The binder covers a patch of a bacterial aspartate/glutamate racemase family protein made up of the end of a helix, the loop that follows it, a second loop rich in nonpolar side chains, and a helical stretch near the N-terminus. The binder is a nanobody (VHH), numbered sequentially along its chain rather than by an antibody scheme. All structures and binding effects described here are computed, and none has been measured.

Target sequence: MLISGLNKKARSITKVGLLGTKFTMEQDFYKKRLLVEHNIETIIPEPDDIDTIHKIIFKELVFGTIKEESKKAYLRIIDKLMIRGAQGVILGCTEIPLLINEENCMVPVFDTTYLHEEQAVKLALK

Starting nanobody sequence: EVQLVESGGGLVQAGGSLRLSCVASGINIRNNYMAWYRQPPGNERDWVATIRGDSTGYADSVKGRFTVSRDNAKNTLYLQMNSLEPEDTATYYCWDFKNMIWGQGTLVTVSS

Predicted starting complex, target first:
Amino acid sequence: MLISGLNKKARSITKVGLLGTKFTMEQDFYKKRLLVEHNIETIIPEPDDIDTIHKIIFKELVFGTIKEESKKAYLRIIDKLMIRGAQGVILGCTEIPLLINEENCMVPVFDTTYLHEEQAVKLALK
Amino acid sequence: EVQLVESGGGLVQAGGSLRLSCVASGINIRNNYMAWYRQPPGNERDWVATIRGDSTGYADSVKGRFTVSRDNAKNTLYLQMNSLEPEDTATYYCWDFKNMIWGQGTLVTVSS
């Protein structure tokens, strides 16, 4: 009997980065639910980077303004999260996908307009 | 199609060194996030190290002992493991973040 390539898909996600508004990133609710209910650790950017993400949302993205400099800033912040062991990033705000998507980001991006236990569970199981 | 093939595992005494390789095909690892994970017997997979470009990150348990690197010409990811301890015994896996795919793993056994 030959073992197929399908049996290579043993995936385990235990740590993710979270981007969103400052309120979303700093709320303990999401971190505690993911950790307690699904064994997923959530990390957020450093405080100055949180402020950068927040400002870009409200000064640019809500108006549909897409700046290359802002995309580069987001990618640098994502890089820092990945180097801290994040396995991907949750986009916790509907405006961020205007800037960051699978085409321009080299890491898994979970582009959801809804933060639900079901999304975190699917991430952890697959 | 992306494939990752790990090699270089084996039996080594505590305090020894070992170098693991992960040969990638179907993807260019130069600018991709790549990582090493390990699965100790009877346990879940644990993150070990991540690399992208010149940026690297390590789990606390391996900092200073393990080094992740790459050879772009060979499209190969490396893990240099020094000062090995019995707690490093695990199957080591290569991970490609973009395609979310694992290699088949290579077993490292560290004897006391």

In the starting model, binder Tyr33 in CDR1 lies against both the helix and the nonpolar loop, while binder Arg52 in CDR2 forms a salt bridge with target Asp79. CDR3 contributes Phe97 and Met100, and the framework contributes Tyr37, Trp47 and Trp102. Each design is made from, and compared with, the current lead, which is initially the starting nanobody. Below, target residues are labelled as such, and all others belong to the binder.

## Design 1: Phe97Tyr

Phe97 in CDR3 rests against target Met82 and Gln87. Adding a hydroxyl to its ring is predicted to be tolerated, with no clear gain, and the current lead stays. Tyr97 also reaches target Val107, but Ser55 loses contact with target Ile83 and Trp102 loses its hydrogen bond to the backbone of target Ala10. These changes may offset each other.

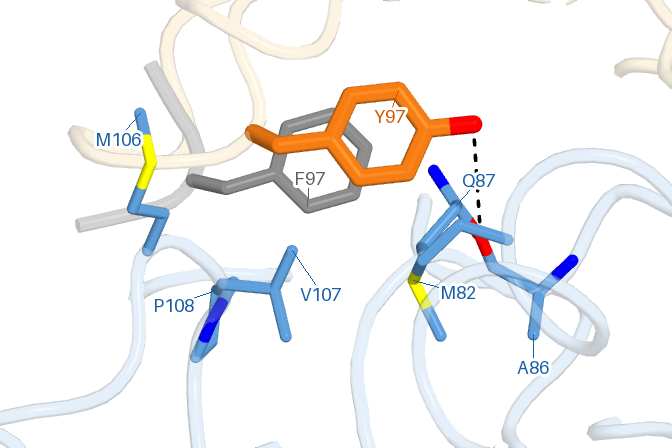
Phe97Tyr beside target Met82, Gln87 and Val107, with the old side chain in gray, the new one in orange and target residues in blue. Dashes in these pictures mark polar contacts in a single prediction; a bond that most other predictions lack is treated as absent in the text.

## Design 2: Tyr33Val

Tyr33 hydrogen-bonds to target Asp79 and lies against target Met82, Met106 and Val107. With valine here, computed binding goes down sharply, and the mutation is dropped. No reliable complex is predicted, probably because valine is too short to span this surface and cannot supply the hydrogen bond.

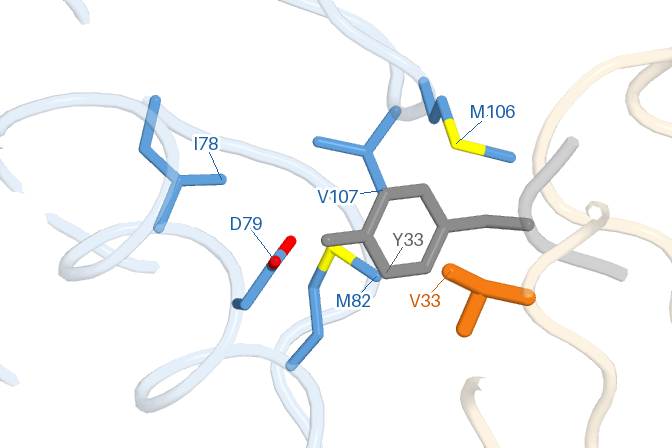
Tyr33Val with target Asp79, Met82, Met106 and Val107.

## Design 3: Gly57Phe + Phe97His

Gly57 in CDR2 grazes target Ile83, and Phe97 covers target Met82 and Gln87. The double mutant is expected to be a much weaker binder and is set aside. Its placement on the target is uncertain. A ring at position 57 could crowd the helix, and histidine offers less nonpolar surface at 97, but this design cannot separate the effects.

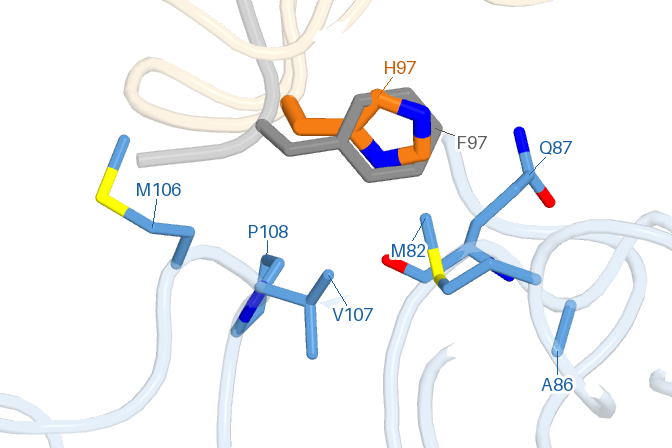
Phe97His with target Met82, Gln87, Val107 and Pro108.

## Design 4: Thr56Ile

Thr56 in CDR2 makes only marginal contact with target Ile83. Isoleucine is predicted to be advantageous, and this design becomes the current lead. Ile56 remains just as peripheral, but neighbouring Ser55 exchanges its contact with target Ile83 for a hydrogen bond to target Asp79. The benefit may therefore be indirect, arising from the way CDR2 sits.

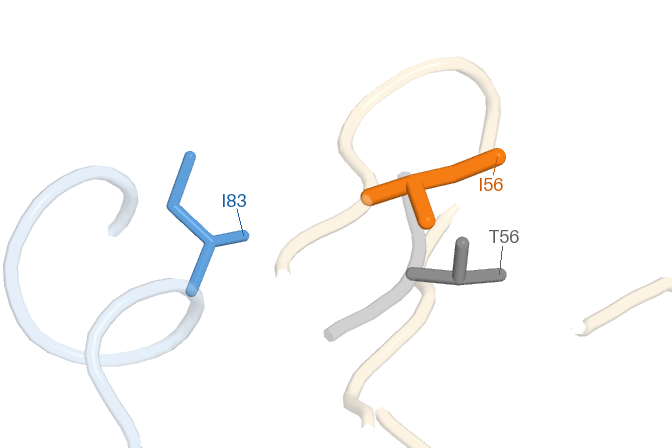
Thr56Ile beside target Ile83.

## Design 5: Ile56Met

Ile56, at the fringe of target Ile83, is replaced by methionine. Predicted binding is weaker, so isoleucine stays. Met56 also makes little contact, and the hydrogen bond from Ser55 to target Asp79 disappears. A flexible, unbranched side chain may support the loop less well, even though it is also hydrophobic.

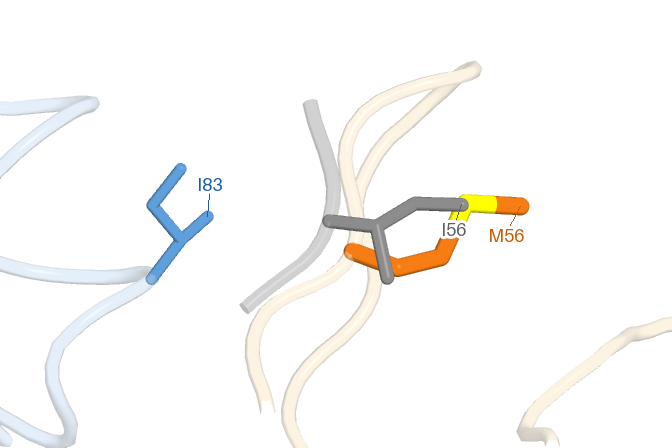
Ile56Met beside target Ile83.

## Design 6: Ser55Arg

Ser55 in CDR2 hydrogen-bonds to target Asp79. Arginine here is predicted to be severely damaging and is not kept. Arg55 nevertheless forms a salt bridge with target Asp79 and lies against target Ile83, so the contacts do not explain the result. One possibility is that a long, positively charged side chain is costly to accommodate near Arg52.

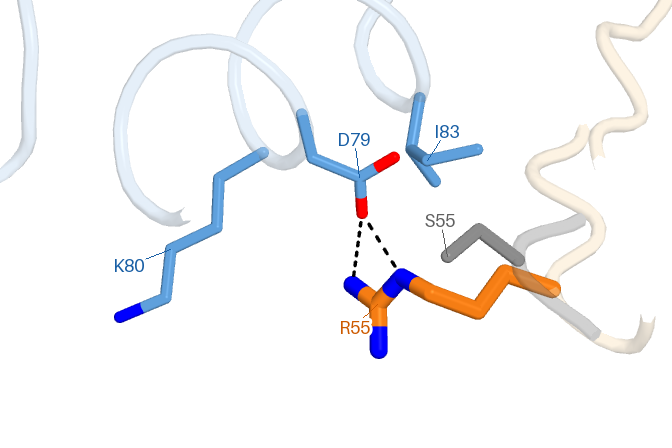
Ser55Arg with target Asp79, Lys80 and Ile83.

## Design 7: Ile56Glu

Glutamate replaces Ile56, which only brushes target Ile83. Computed binding goes down, leaving the current lead in place. Glu56 stays at the margin, and Ser55 again loses its hydrogen bond to target Asp79. Among the residues compared here, only isoleucine is both β-branched and fully nonpolar, a combination that may help position the loop.

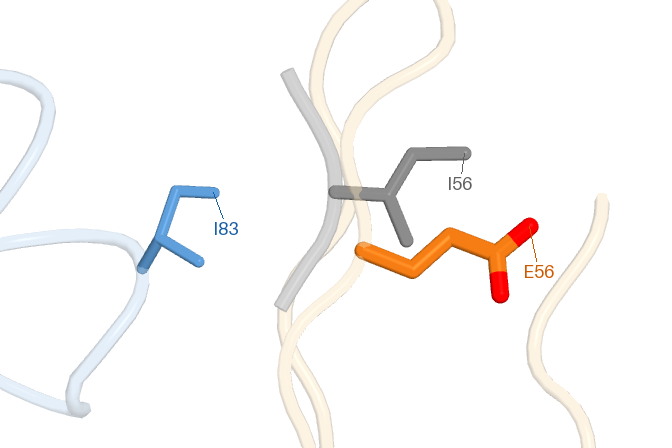
Ile56Glu beside target Ile83.

## Design 8: Tyr33Ile

Isoleucine takes the place of Tyr33, which links target Asp79 with target Met82, Met106 and Val107. Predicted binding is far weaker, and tyrosine is retained. The model gives no dependable bound arrangement. As with valine, hydrophobic character seems insufficient without the reach of the flat ring and its hydroxyl.

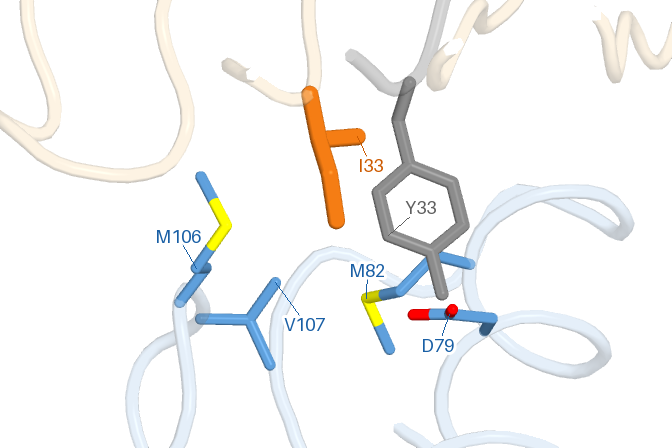
Tyr33Ile with target Asp79, Met82, Met106 and Val107.

## Design 9: Ser55Leu

This mutation removes the Ser55 hydroxyl that bonds to target Asp79. Computed binding is essentially unchanged, and the current lead keeps serine. Leu55 rests against target Asp79, so packing may compensate for the missing hydrogen bond. The position evidently accepts some extra bulk, which points to charge or length as the difficulty with arginine.

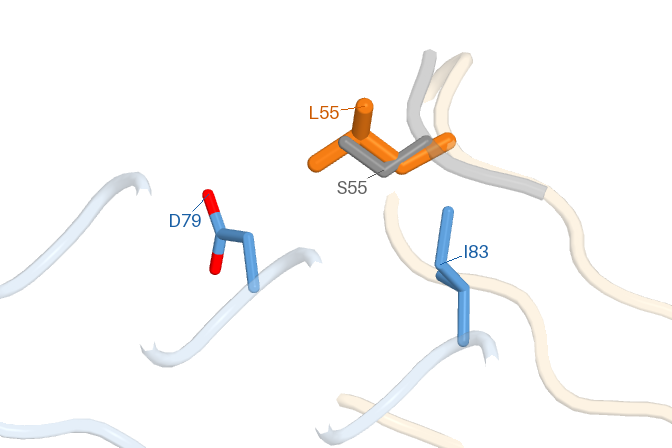
Ser55Leu with target Asp79 and Ile83.

## Design 10: Gly57Leu

Leucine adds a branched side chain at Gly57, which lightly touches target Ile83. The mutation is predicted to be highly damaging and is discarded. The nanobody can no longer be placed with confidence. Glycine may allow CDR2 to approach the end of the target helix more closely than a large side chain permits.

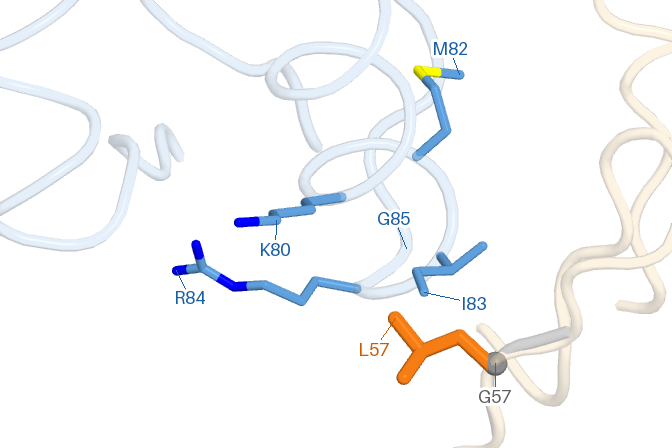
Gly57Leu laid onto the earlier design's pose, with target Met82, Ile83, Arg84 and Gly85.

## Design 11: Thr50Phe

Thr50 in CDR2 makes glancing contact with target Met82 and Ile83. The phenylalanine variant is expected to be a far weaker binder, so threonine remains. No well-defined complex emerges. Light contact need not imply spare room, and the ring probably exceeds the space between the nanobody and the helix.

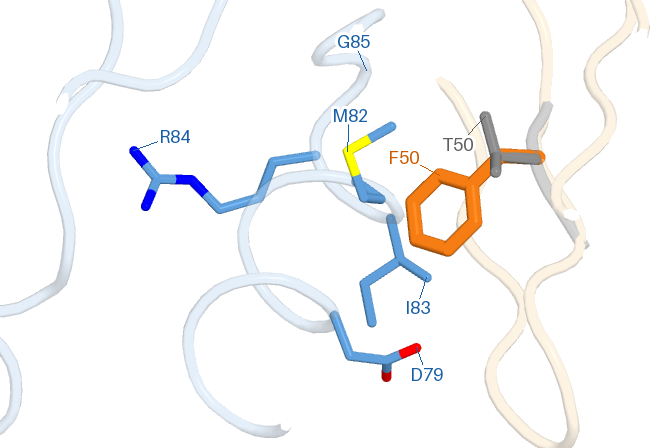
Thr50Phe superimposed on the earlier design's pose, with target Asp79, Met82 and Ile83.

## Design 12: Asn32Tyr + Tyr33Ile

In CDR1, Asn32 just reaches target Met106, while Tyr33 engages target Asp79, Met82, Met106 and Val107. Computed binding goes down steeply when both are mutated, and neither change is kept. The bound geometry is unresolved. Tyr33Ile alone has a similar effect, so a tyrosine next door apparently cannot substitute. The separate effect of Asn32Tyr is unknown.

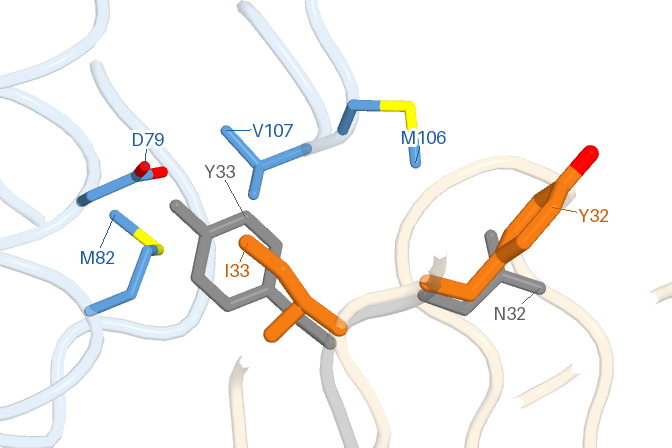
Asn32Tyr + Tyr33Ile with target Asp79, Met82, Met106 and Val107.

## Design 13: Tyr33Arg + Met100Asp

Charged residues replace Tyr33, the partner of target Asp79 and its nonpolar neighbours, and Met100, which in the current lead contacts target Lys9, Ala10, Pro108 and Phe110. Predicted binding is much weaker, and the pair is rejected. No trustworthy complex is obtained. Although each new charge has a potential opposite on the target, lost nonpolar packing at either site may outweigh any attraction.

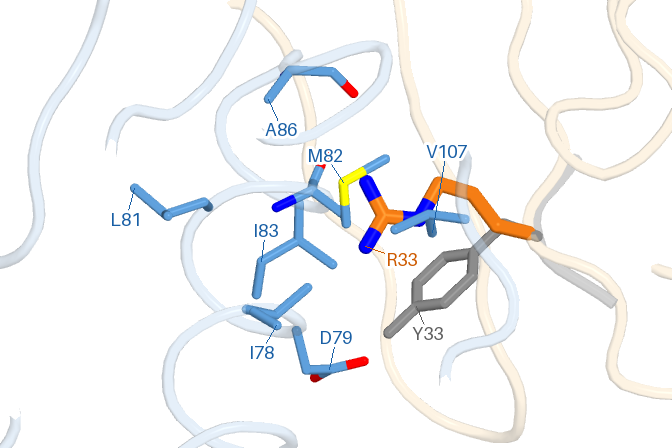
Tyr33Arg laid onto the earlier design's pose, with target Asp79, Met82, Ile83 and Val107.

## Design 14: Ser55Lys

Lysine replaces Ser55, a hydrogen-bond partner of target Asp79. This design is expected to be a much weaker binder and is not carried forward. Its contacts cannot be assigned reliably. Together with the arginine and leucine variants, it suggests that long cationic side chains suit this position poorly despite the nearby carboxylate.

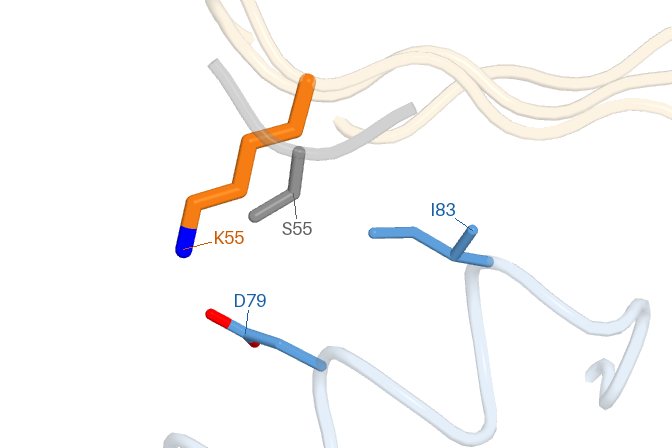
Ser55Lys with target Asp79 and Ile83.

## Design 15: Gly57Met

Gly57, in slight contact with target Ile83, becomes methionine. Computed binding goes down by a wide margin, so glycine is kept. The model again finds no convincing placement. Flexibility does not appear to make a large side chain acceptable here, consistent with either tight space or a backbone shape that favors glycine.

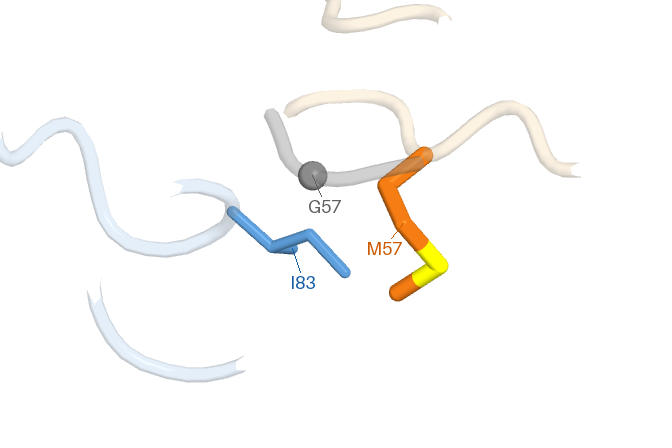
Gly57Met beside target Ile83.

## Design 16: Tyr33Phe

This mutation removes the hydroxyl that bonds to target Asp79 but preserves the ring that meets target Met82, Met106 and Val107. It is predicted to be damaging, and Tyr33 stays. Phe33 still contacts target Asp79, Met82 and Val107, but loses the hydrogen bond and target Met106. Ser55 shifts from target Asp79 to target Ile83, and Phe97 gains contact with target Val107. The loss is smaller than with valine or isoleucine, suggesting that ring and hydroxyl both contribute.

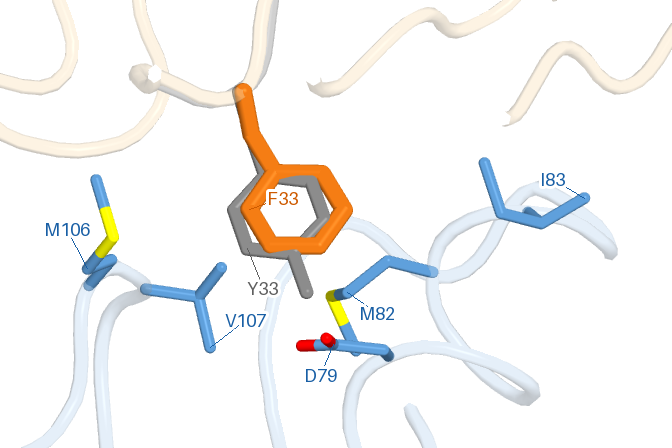
Tyr33Phe with target Asp79, Met82, Met106 and Val107.

## Design 17: Asn32His

Histidine replaces Asn32, which skims target Met106. Predicted binding is stronger, and this design, which also carries Thr56Ile, becomes the current lead. His32 now sits against target Met106, as does Lys98 from CDR3. The imidazole ring probably offers the methionine a broader packing surface than the small amide does.

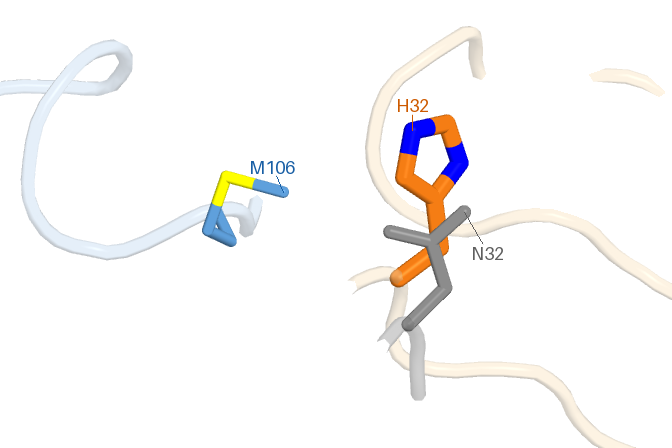
Asn32His beside target Met106.

## Design 18: Arg52His + Phe97Tyr

In the current lead, Arg52 lies against target Met106, and Phe97 against target Met82 and Gln87. With both mutated, computed binding goes up, and the design takes over as the current lead. His52 hydrogen-bonds to target Asp79. Tyr97 keeps the earlier ring contacts, extends to target Val107 and Pro108, and hydrogen-bonds to the backbone of target Ala86. Thr50 also settles against target Ile83, and Trp95 against target Ile13 and Gln87, suggesting a closer overall fit. Phe97Tyr alone is neutral in the starting nanobody and Arg52His is not examined alone, so the gain can be assigned only to the pair.

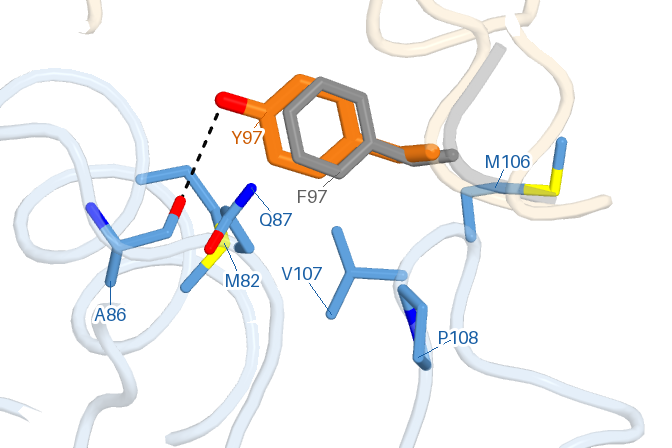
Phe97Tyr with target Met82, Ala86, Gln87, Val107 and Pro108.

## Design 19: Met100Glu

Met100 in CDR3 now rests on target Lys9 and Pro108. Glutamate is predicted to be strongly damaging, and methionine is retained. Glu100 keeps those contacts and adds a hydrogen bond to the backbone of target Ala10. Elsewhere, Ser55 replaces Thr50 against target Ile83, and Trp95 loses target Ile13 and Gln87. The cost of partly burying a carboxylate, together with this lost packing, probably exceeds the value of the new bond.

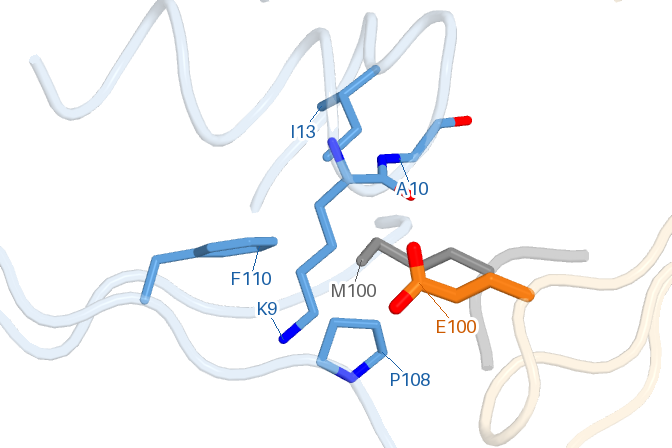
Met100Glu with target Lys9, Ala10, Ile13, Pro108 and Phe110.

## The final design and the target's preferences

Design 18 is the best overall. It carries Asn32His + Arg52His + Thr56Ile + Phe97Tyr, has a confidently modelled interface, and is expected to be a much stronger binder than the starting nanobody.

Final nanobody sequence: EVQLVESGGGLVQAGGSLRLSCVASGINIRNHYMAWYRQPPGNERDWVATIHGDSIGYADSVKGRFTVSRDNAKNTLYLQMNSLEPEDTATYYCWDYKNMIWGQGTLVTVSS

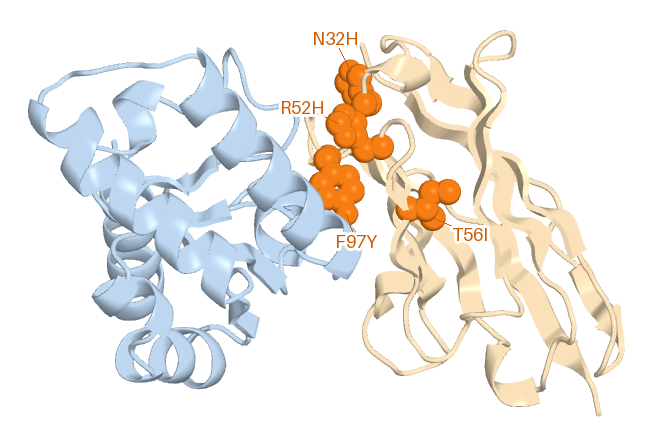
The whole final complex, with the target in pale blue, the binder in pale orange and the side chains that differ from the start as orange spheres.

The predictions favor a binder that covers target Met82, Met106, Val107 and Pro108 with rings and meets target Asp79 with uncharged hydrogen-bonding groups. Tyr33 does both, and no replacement examined matches it. Around it, the models prefer His32 against target Met106 and the combination of His52 with Tyr97. In CDR2 they favor a branched, nonpolar isoleucine at 56, a compact residue such as threonine at 50 and glycine at 57, while position 55 accepts serine or leucine. Position 100 is best served by uncharged methionine against target Lys9 and Pro108.

Other modelled contacts come from positions that are not varied, so their individual importance is unknown. Tyr37 and Trp95 meet target Gln87, Trp47 covers target Ile83 through Gly85, Lys98 bonds to the backbone of target Glu102 and Cys105, and Trp102 bonds to target Ser12.

The predictions disfavor removing the ring or hydroxyl at 33, adding large side chains at 50 or 57, and placing lysine or arginine at 55, methionine or glutamate at 56, or an acidic residue at 100. On this surface they reward close fit and neutral hydrogen bonds over charges added to complement target Asp79 or Lys9.